# Changing a minibinder against ribosomal protein S1

Target, 30S ribosomal protein S1 from Actinomycetes: MVHGMGAATEDPELWAFLASRHRGEILSGTIAAIERFGVFVALDDSPDHPIFPGVGFISIPELSWRRFEAVSDVVQVGQRVSCVFLQFDTWNGEARLSLKATQSDPFQEFADTVGVGRRLQGQVTKLVPFGAFVQVAGGVEGLVPLQELTSTPVATPQEAVEVGDEVTVTVTDVDRERRRLLLSRRQA

Starting binder, 65 residues: MLEDMSLEELEEARDAAYRGLLEAVKRYAESGGDEEFFNAQPPEHHRLMRIYYLSKKYIEEKKRQ

A model of the two together, with the target as the first chain:
């Protein structure tokens, strides 16, 4: 039974607008609603969406290269934004957008100037069974594996560090494609 | 159909859809921010977005009566 689930058959103007967009295109609009699962954008020159408060949608990973506590830390309702069009979501009849793609990737900038062997100051942001994540620059975290946290073996990262600790680390590996940074805290 | 549900049923559907949507955000956070995992959203997540917003619409319509 189709009674609002098939956006294409009920809103051909919206579907035509979305189908004519190209990945990478810059679209402008106004933040229409903020949810804990993402952000809706009322796109300029777009037909209204029949269900959502905006045709555009920015998922949580696409809001910012930087860590944030709440979506409202990144954007506000009524704010004008420019976003990159990622794809036409044919399921919901919406434009999937990236806000962060309008900004330089801080990991690539970091990797352009920092290589293996470099000593850095960072702050512990998260502990996991296999190590500790350490922020070394805005939008750049690396992993200190468990065996690299101290010279003395430890069973858990909590035995060596706490979230919020400021630590000195050395870069041991940089993977630009996967955006992965490995670090060591052990004394050289 | 959501349009034919009682106010209580609609509120239940809205809340269940919201919980499902937040579960995806929680999994992303627990993965250490794995964008490949998150961007492979299942069709159920898209359906939950529609249920959430349609339920809210119908709730407001019933409350205005």
């Amino acid at each position: 039974m189709v009674h609002g689930m098939g956006a294409a058959t009920e809103d051909p103007e919206l579907w035509a607008f979305l189908a004519s967009r190209h990945r990478g295109e810059i679209l402008s609009g106004t933040i229409a609603a903020i949810e804990r699962f993402g952000v809706f954008v009322a796109l300029d020159d777009s037909p209204d969406h029949p269900i959502f408060p905006g045709v555009g949608f920015i998922s949580i990973p696409e809001l910012s290269w930087r860590r944030f506590e709440a979506v409202s830390d990144v954007v506000q309702v009524g704010q004008r934004v420019s976003c990159v069009f990622l794809q036409f979501d044919t399921w919901n009849g919406e434009a999937r957008l990236s806000l962060k793609a309008t900004q330089s990737d801080p990991f690539q900038e970091f990797a352009d100037t920092v290589g293996v062997g470099r000593r850095l100051q960072g702050q512990v942001t998260k502990l996991v069974p296999f190590g500790a994540f350490v922020q070394v620059a805005g939008g750049v975290e690396g992993l200190v594996p468990l065996q690299e946290l101290t010279s003395t073996p430890v069973a858990t990262p909590q035995e060596a560090v706490e979230v919020g600790d400021e630590v000195t680390v050395t870069v041991t590996d940089v993977d630009r494609e996967r955006r992965r940074l490995l670090l060591s805290r052990r004394q050289a | 159909m959501l349009e034919d549900m009682s106010l209580e049923e609609l509120e239940e559907a809205r809340d269940a859809a919201y919980r499902g949507l937040l579960e995806a955000v929680k999994r992303y956070a627990e993965s250490g921010g794995d964008e490949e995992f998150f961007n492979a959203q299942p069709p159920e997540h898209h359906r939950l977005m529609r249920i959430y917003y349609l339920s809210k619409k119908y709730i407001e319509e019933k409350k205005r009566q």

The target site combines an aromatic patch (Phe37, Phe40, Phe52, Phe57) with Ile51, Ile60, Pro61, Trp91 and polar residues including Glu35, Asp89, Asn92, Arg96 and Lys100. Two binder helices face it. All structures and outcomes are computed, with each verdict resting on a model's interface score rather than an experiment.

Each variant is compared with the baseline, the best design so far.

## L21F/L22K

Q: What does L21F/L22K do in helix 1?

A: Predicted affinity decreases sharply. Binder Leu21 and Leu22 originally rest against target Phe37 and Arg36, but the variant cannot be placed reliably. Crowding by phenylalanine or repulsion between lysine and Arg36 could be responsible. The starting design remains the baseline.

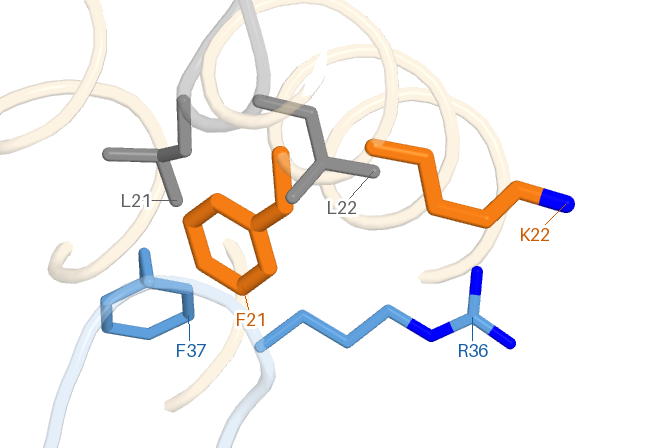
L21F/L22K beside target Arg36 and Phe37, with old side chains gray, new ones orange and target residues blue. In every panel, a dashed line is a polar contact in that particular model; the discussion ignores those that don't recur across predictions.

## Q41I/L54I

Q: How does Q41I/L54I fare in helix 2?

A: The score is essentially unchanged. Binder position 41 gives up only a marginal contact with target Ser59, and Ile54 meets target Ile51 as the similarly sized leucine does. Neither change is kept.

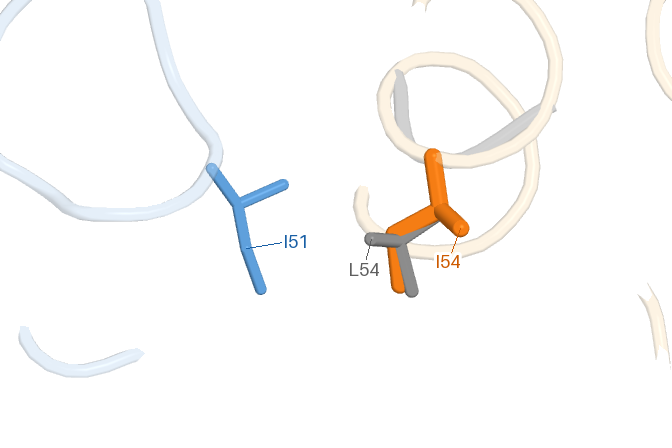
L54I beside target Ile51.

## L21Q/R47L

Q: What follows from L21Q/R47L?

A: The variant is far inferior by the score. Polar binder Gln21 lets go of target Phe37, and binder His46 loses its backbone hydrogen bond to target Asn92. Binder Leu47 gains contacts with target Phe52 and Asn92, apparently too little to compensate.

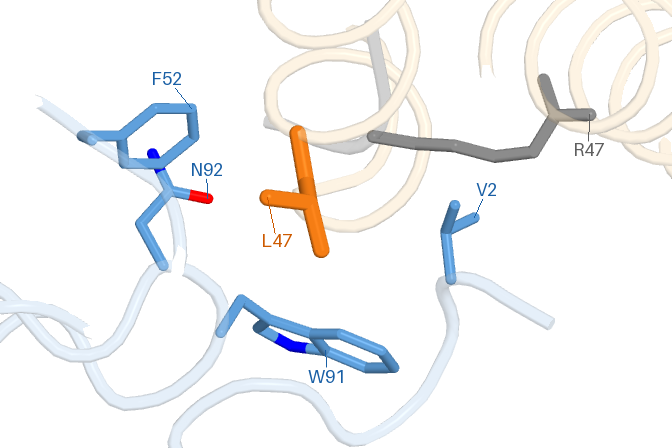
R47L near target Phe52, Trp91 and Asn92.

## Y28V/Y53I

Q: What happens when Y28V/Y53I replaces two tyrosines?

A: Predicted affinity holds steady, and the baseline stands. Binder Val28 loses target Ile60 and only grazes Pro61. Binder Ile53 gives up the hydrogen bond to target Glu35 but adds Ile51 to its nonpolar neighbors, while binder Tyr52 now bonds to that glutamate. Gains and losses may cancel.

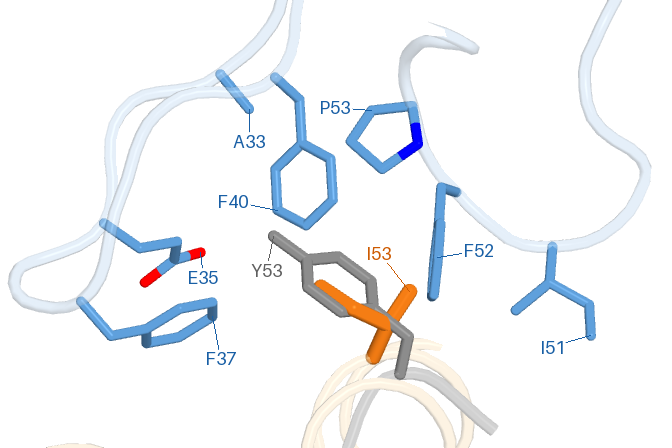
Y53I among target Glu35, Phe40, Ile51 and Phe52.

## R47K/L54F

Q: Does R47K/L54F shift the prediction?

A: Not appreciably, so neither change is kept. Binder Lys47 sits closer against target Trp91, and binder Phe54 reaches target Met5 as well as Ile51. The salt bridge from binder Lys56 to target Glu35 disappears, possibly offsetting these additions.

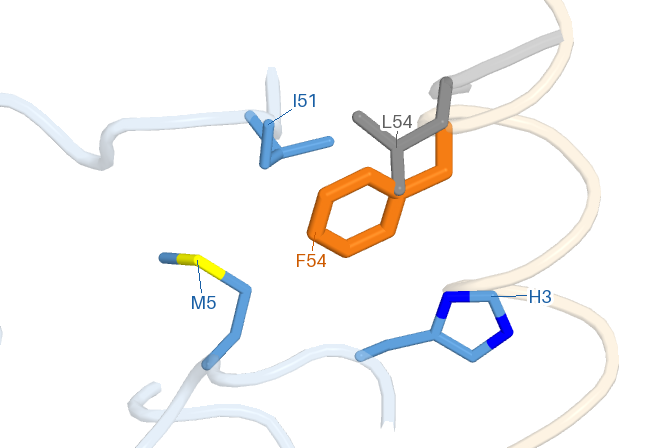
L54F near target Met5 and Ile51.

## Y52E/Y53D

Q: What comes of introducing two acids with Y52E/Y53D?

A: Predicted affinity decreases steeply, and the model finds no dependable binding arrangement. The binder's tyrosines normally cover target Phe37, Phe40 and Phe52. Carboxylates probably suit that greasy surface poorly and may also repel target Glu35.

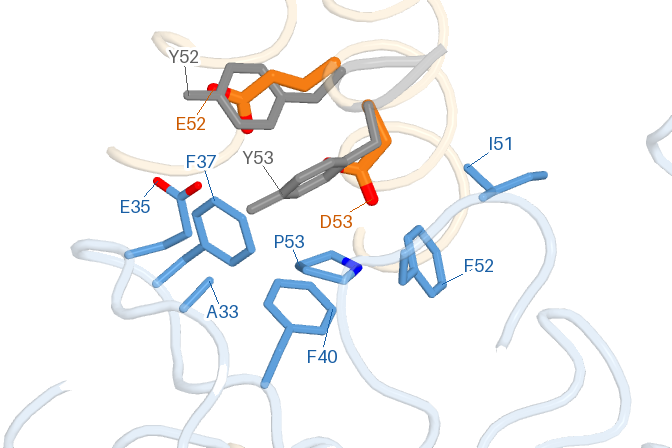
Y52E/Y53D laid onto the earlier design's pose, near target Glu35, Phe37, Phe40 and Phe52.

## A29Y/R50N

Q: How does A29Y/R50N compare?

A: It scores about level with the baseline, which stays. Binder position 29 gains contact with target Ile60 and a backbone hydrogen bond to Lys126. Binder Asn50 only brushes target Asn92, which the arginine lies against, so one gain may balance one loss.

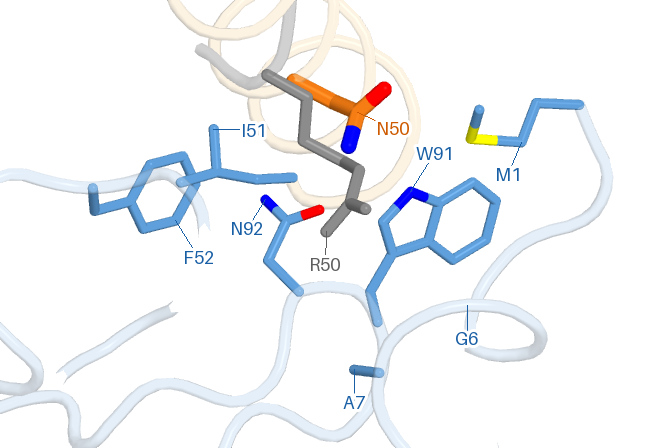
R50N near target Ile51, Phe52 and Asn92.

## L21F/R50F

Q: What do the two phenylalanines of L21F/R50F bring?

A: A large decrease in predicted affinity. Binder Phe21 still meets target Phe37, and binder Phe50 spreads across target Met5, Ile51 and Phe52. However, binder Tyr52 loses target Phe37 and binder His46 loses target Trp91, suggesting that the added bulk displaces existing contacts. Every variant replacing binder Leu21 scores far lower, though each carries a second change.

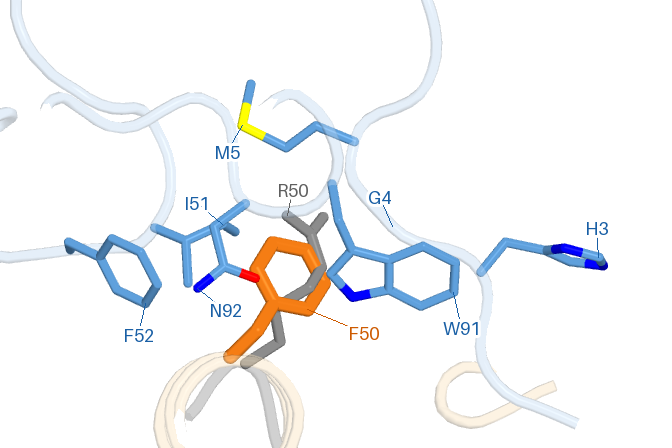
R50F near target Met5, Ile51, Phe52 and Asn92.

## Y18F/N39L

Q: Where does Y18F/N39L leave the design?

A: It is inferior by the score. Binder Phe18 keeps target Phe37 and adds Arg36, while binder Leu39 makes only glancing contacts. Binder Glu35 swaps its salt bridge from target Lys100 to Arg23, and both it and binder Phe38 leave target Pro61. This rearrangement may explain the decline.

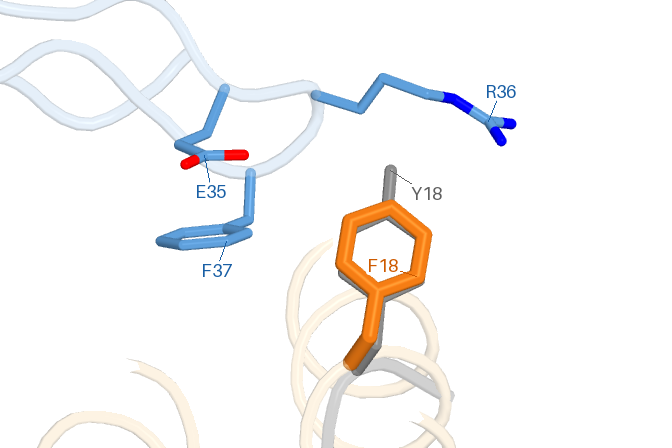
Y18F beside target Arg36 and Phe37.

## V25P/R50H

Q: What is the effect of V25P/R50H?

A: Predicted affinity decreases greatly. Binder Pro25 retains target Phe37 but loses Ile60, and proline may distort helix 1 here because it lacks a backbone NH. Binder His50 adds target Ile51 and Phe52, while binder Lys56 loses its salt bridge.

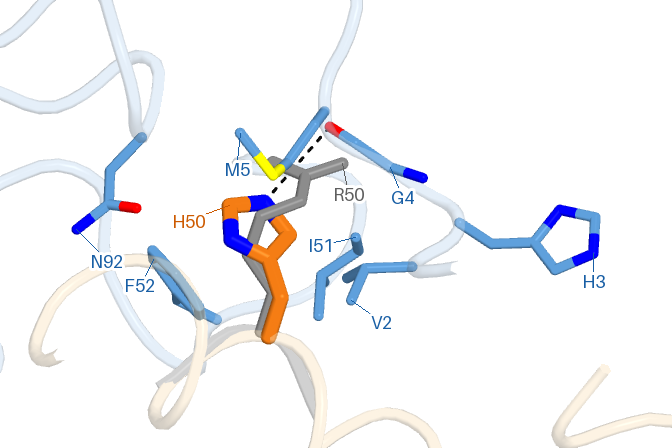
R50H near target Ile51, Phe52 and Asn92.

## M1Q/E35D

Q: Does M1Q/E35D matter?

A: The score hardly moves, and neither change is adopted. Binder position 1 stays clear of the target. The shorter binder Asp35 leaves target Pro61 and the like-charged Glu62 but preserves the salt bridge to Lys100, which may be the essential part.

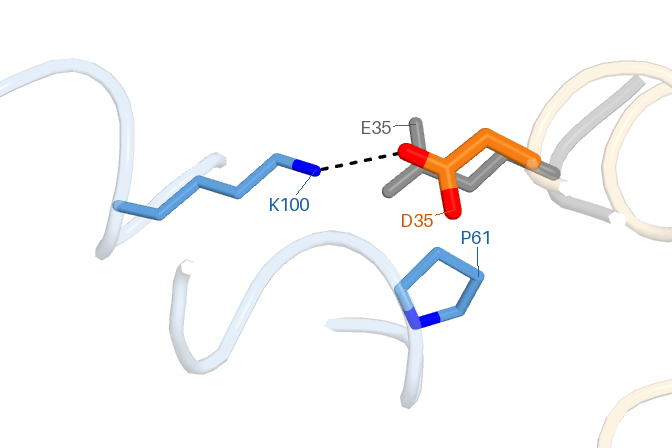
E35D near target Pro61 and Lys100.

## H46R/R50P

Q: How does helix 2 respond to H46R/R50P?

A: Predicted affinity increases, making this the new baseline. Binder Arg46 trades histidine's hydrogen bond with target Arg96 for a salt bridge with Asp89, keeping Trp91 and the backbone bond to Asn92. Binder Pro50 adds target Met5 and Phe52, and binder His45 engages target Phe57 and Glu94, although binder Lys56 loses its bridge. Charge pairing and compact packing plausibly help, but their shares cannot be separated.

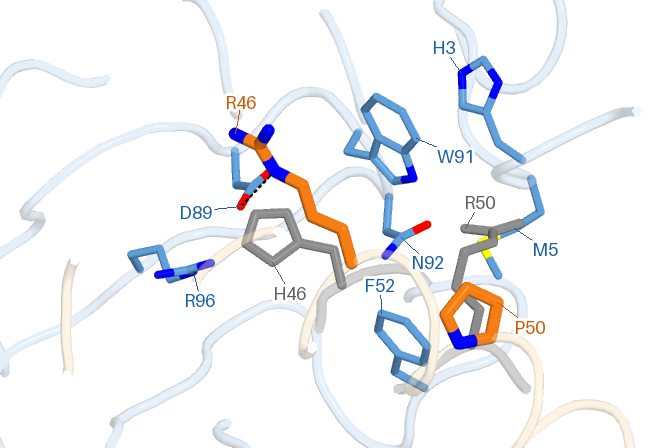
H46R/R50P near target Phe52, Asp89, Trp91 and Asn92.

## R46L/P50E

Q: What happens when R46L/P50E changes both positions again?

A: This variant is inferior by the score, so binder Arg46 and Pro50 stay. Leucine keeps the backbone bond to target Asn92 but cannot pair its charge with Asp89, being neutral. Glutamate only skims target Phe52, and binder His45 loses target Phe57 and Glu94. Any of these losses could contribute.

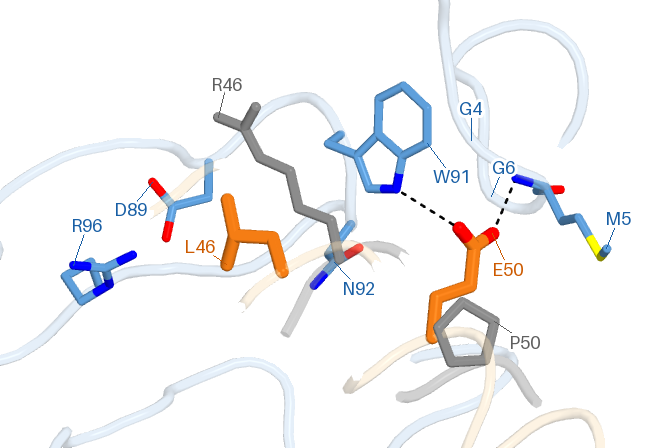
R46L/P50E near target Asp89, Trp91 and Asn92.

## P42W/Y53I

Q: What does P42W/Y53I do?

A: It is superior by the score and becomes the baseline. Where proline makes no lasting contact, binder Trp42 lies against target Phe57 and Arg96 and hydrogen-bonds to Asp89, using both its broad ring and its NH. Binder Ile53 drops tyrosine's bond to target Glu35 and meets Phe40, Ile51 and Phe52, while binder Lys56 regains its bridge. Y53I also appears in a neutral variant, so tryptophan is the likelier contributor, though it is never tested alone.

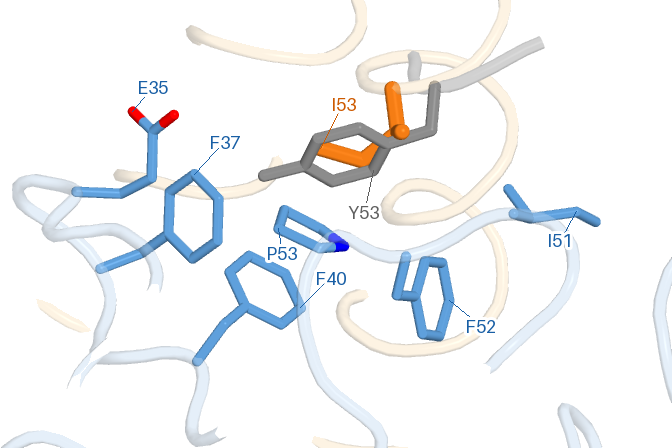
Y53I among target Glu35, Phe40, Ile51 and Phe52.

## M1G/N39E

Q: How does M1G/N39E score?

A: About the same, leaving the baseline in place. Binder Glu39 turns a faint contact with target Arg96 into a salt bridge, while binder Gly1 loses target Met1 and binder Glu35 leaves target Pro61. An extra charge pair may earn little if water competes for it.

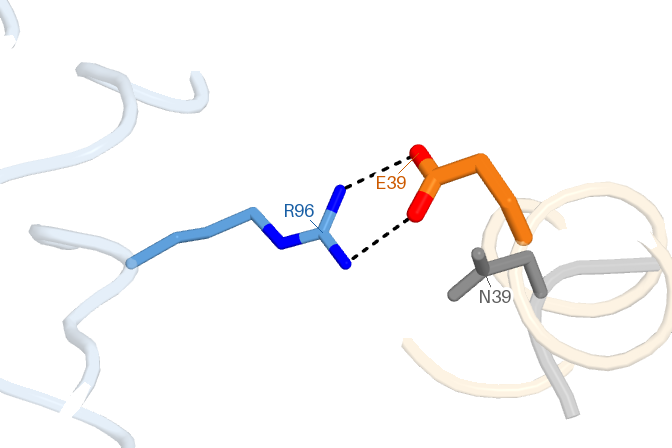
N39E beside target Arg96.

## M1G/K56M

Q: What results from M1G/K56M?

A: Predicted affinity is practically unaltered, and the changes are set aside. Binder Gly1 again loses target Met1, and uncharged binder Met56 gives up the bridge to target Glu35. Both contacts appear dispensable.

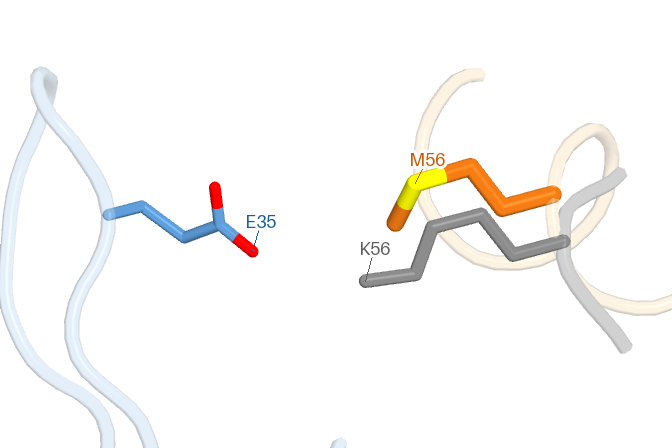
K56M near target Glu35.

## V25F/E35N

Q: What is the outcome of V25F/E35N?

A: Predicted affinity decreases. Binder Phe25 touches target Ile60 but not Phe37, whereas valine spans both. Neutral binder Asn35 forfeits the salt bridge to target Lys100 that aspartate preserves. Either loss could matter.

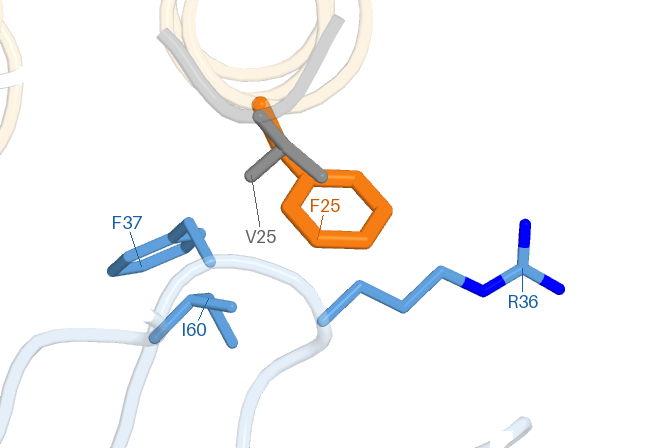
V25F near target Phe37 and Ile60.

## The resulting design

The best design carries P42W/H46R/R50P/Y53I. It is superior to the start by the score, and its interface is predicted with confidence.

Final sequence: MLEDMSLEELEEARDAAYRGLLEAVKRYAESGGDEEFFNAQWPEHRRLMPIYILSKKYIEEKKRQ

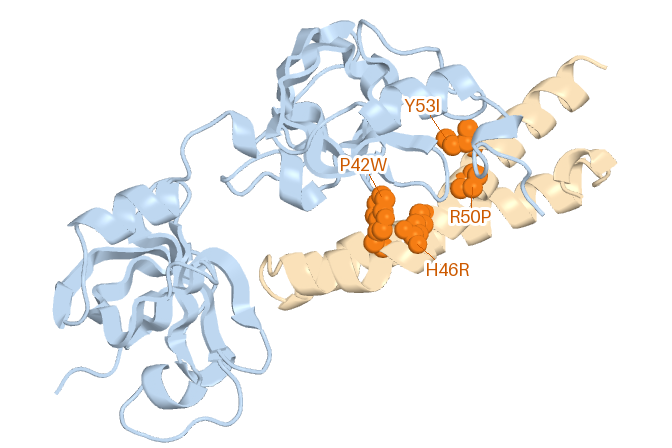
The final complex, with the target pale blue, the binder pale orange and side chains that differ from the start as orange spheres.

## What this target favors

The predictions favor nonpolar cover for the target's aromatic patch: binder Leu21, Val25 and Tyr52 around target Phe37, and binder Met49 and an isoleucine or tyrosine at 53 over target Phe40 and Phe52. Beside the patch, they favor binder Trp42 and Arg46 facing target Asp89, a compact binder Pro50, and an acid at binder position 35 for target Lys100. Binder positions 1, 54 and 56 appear tolerant.

The predictions disfavor replacing binder Leu21, proline or phenylalanine at binder position 25, and acids at binder positions 52 and 53. Because the changes come in pairs, each preference is an inference, and additional contacts alone do not ensure higher predicted affinity.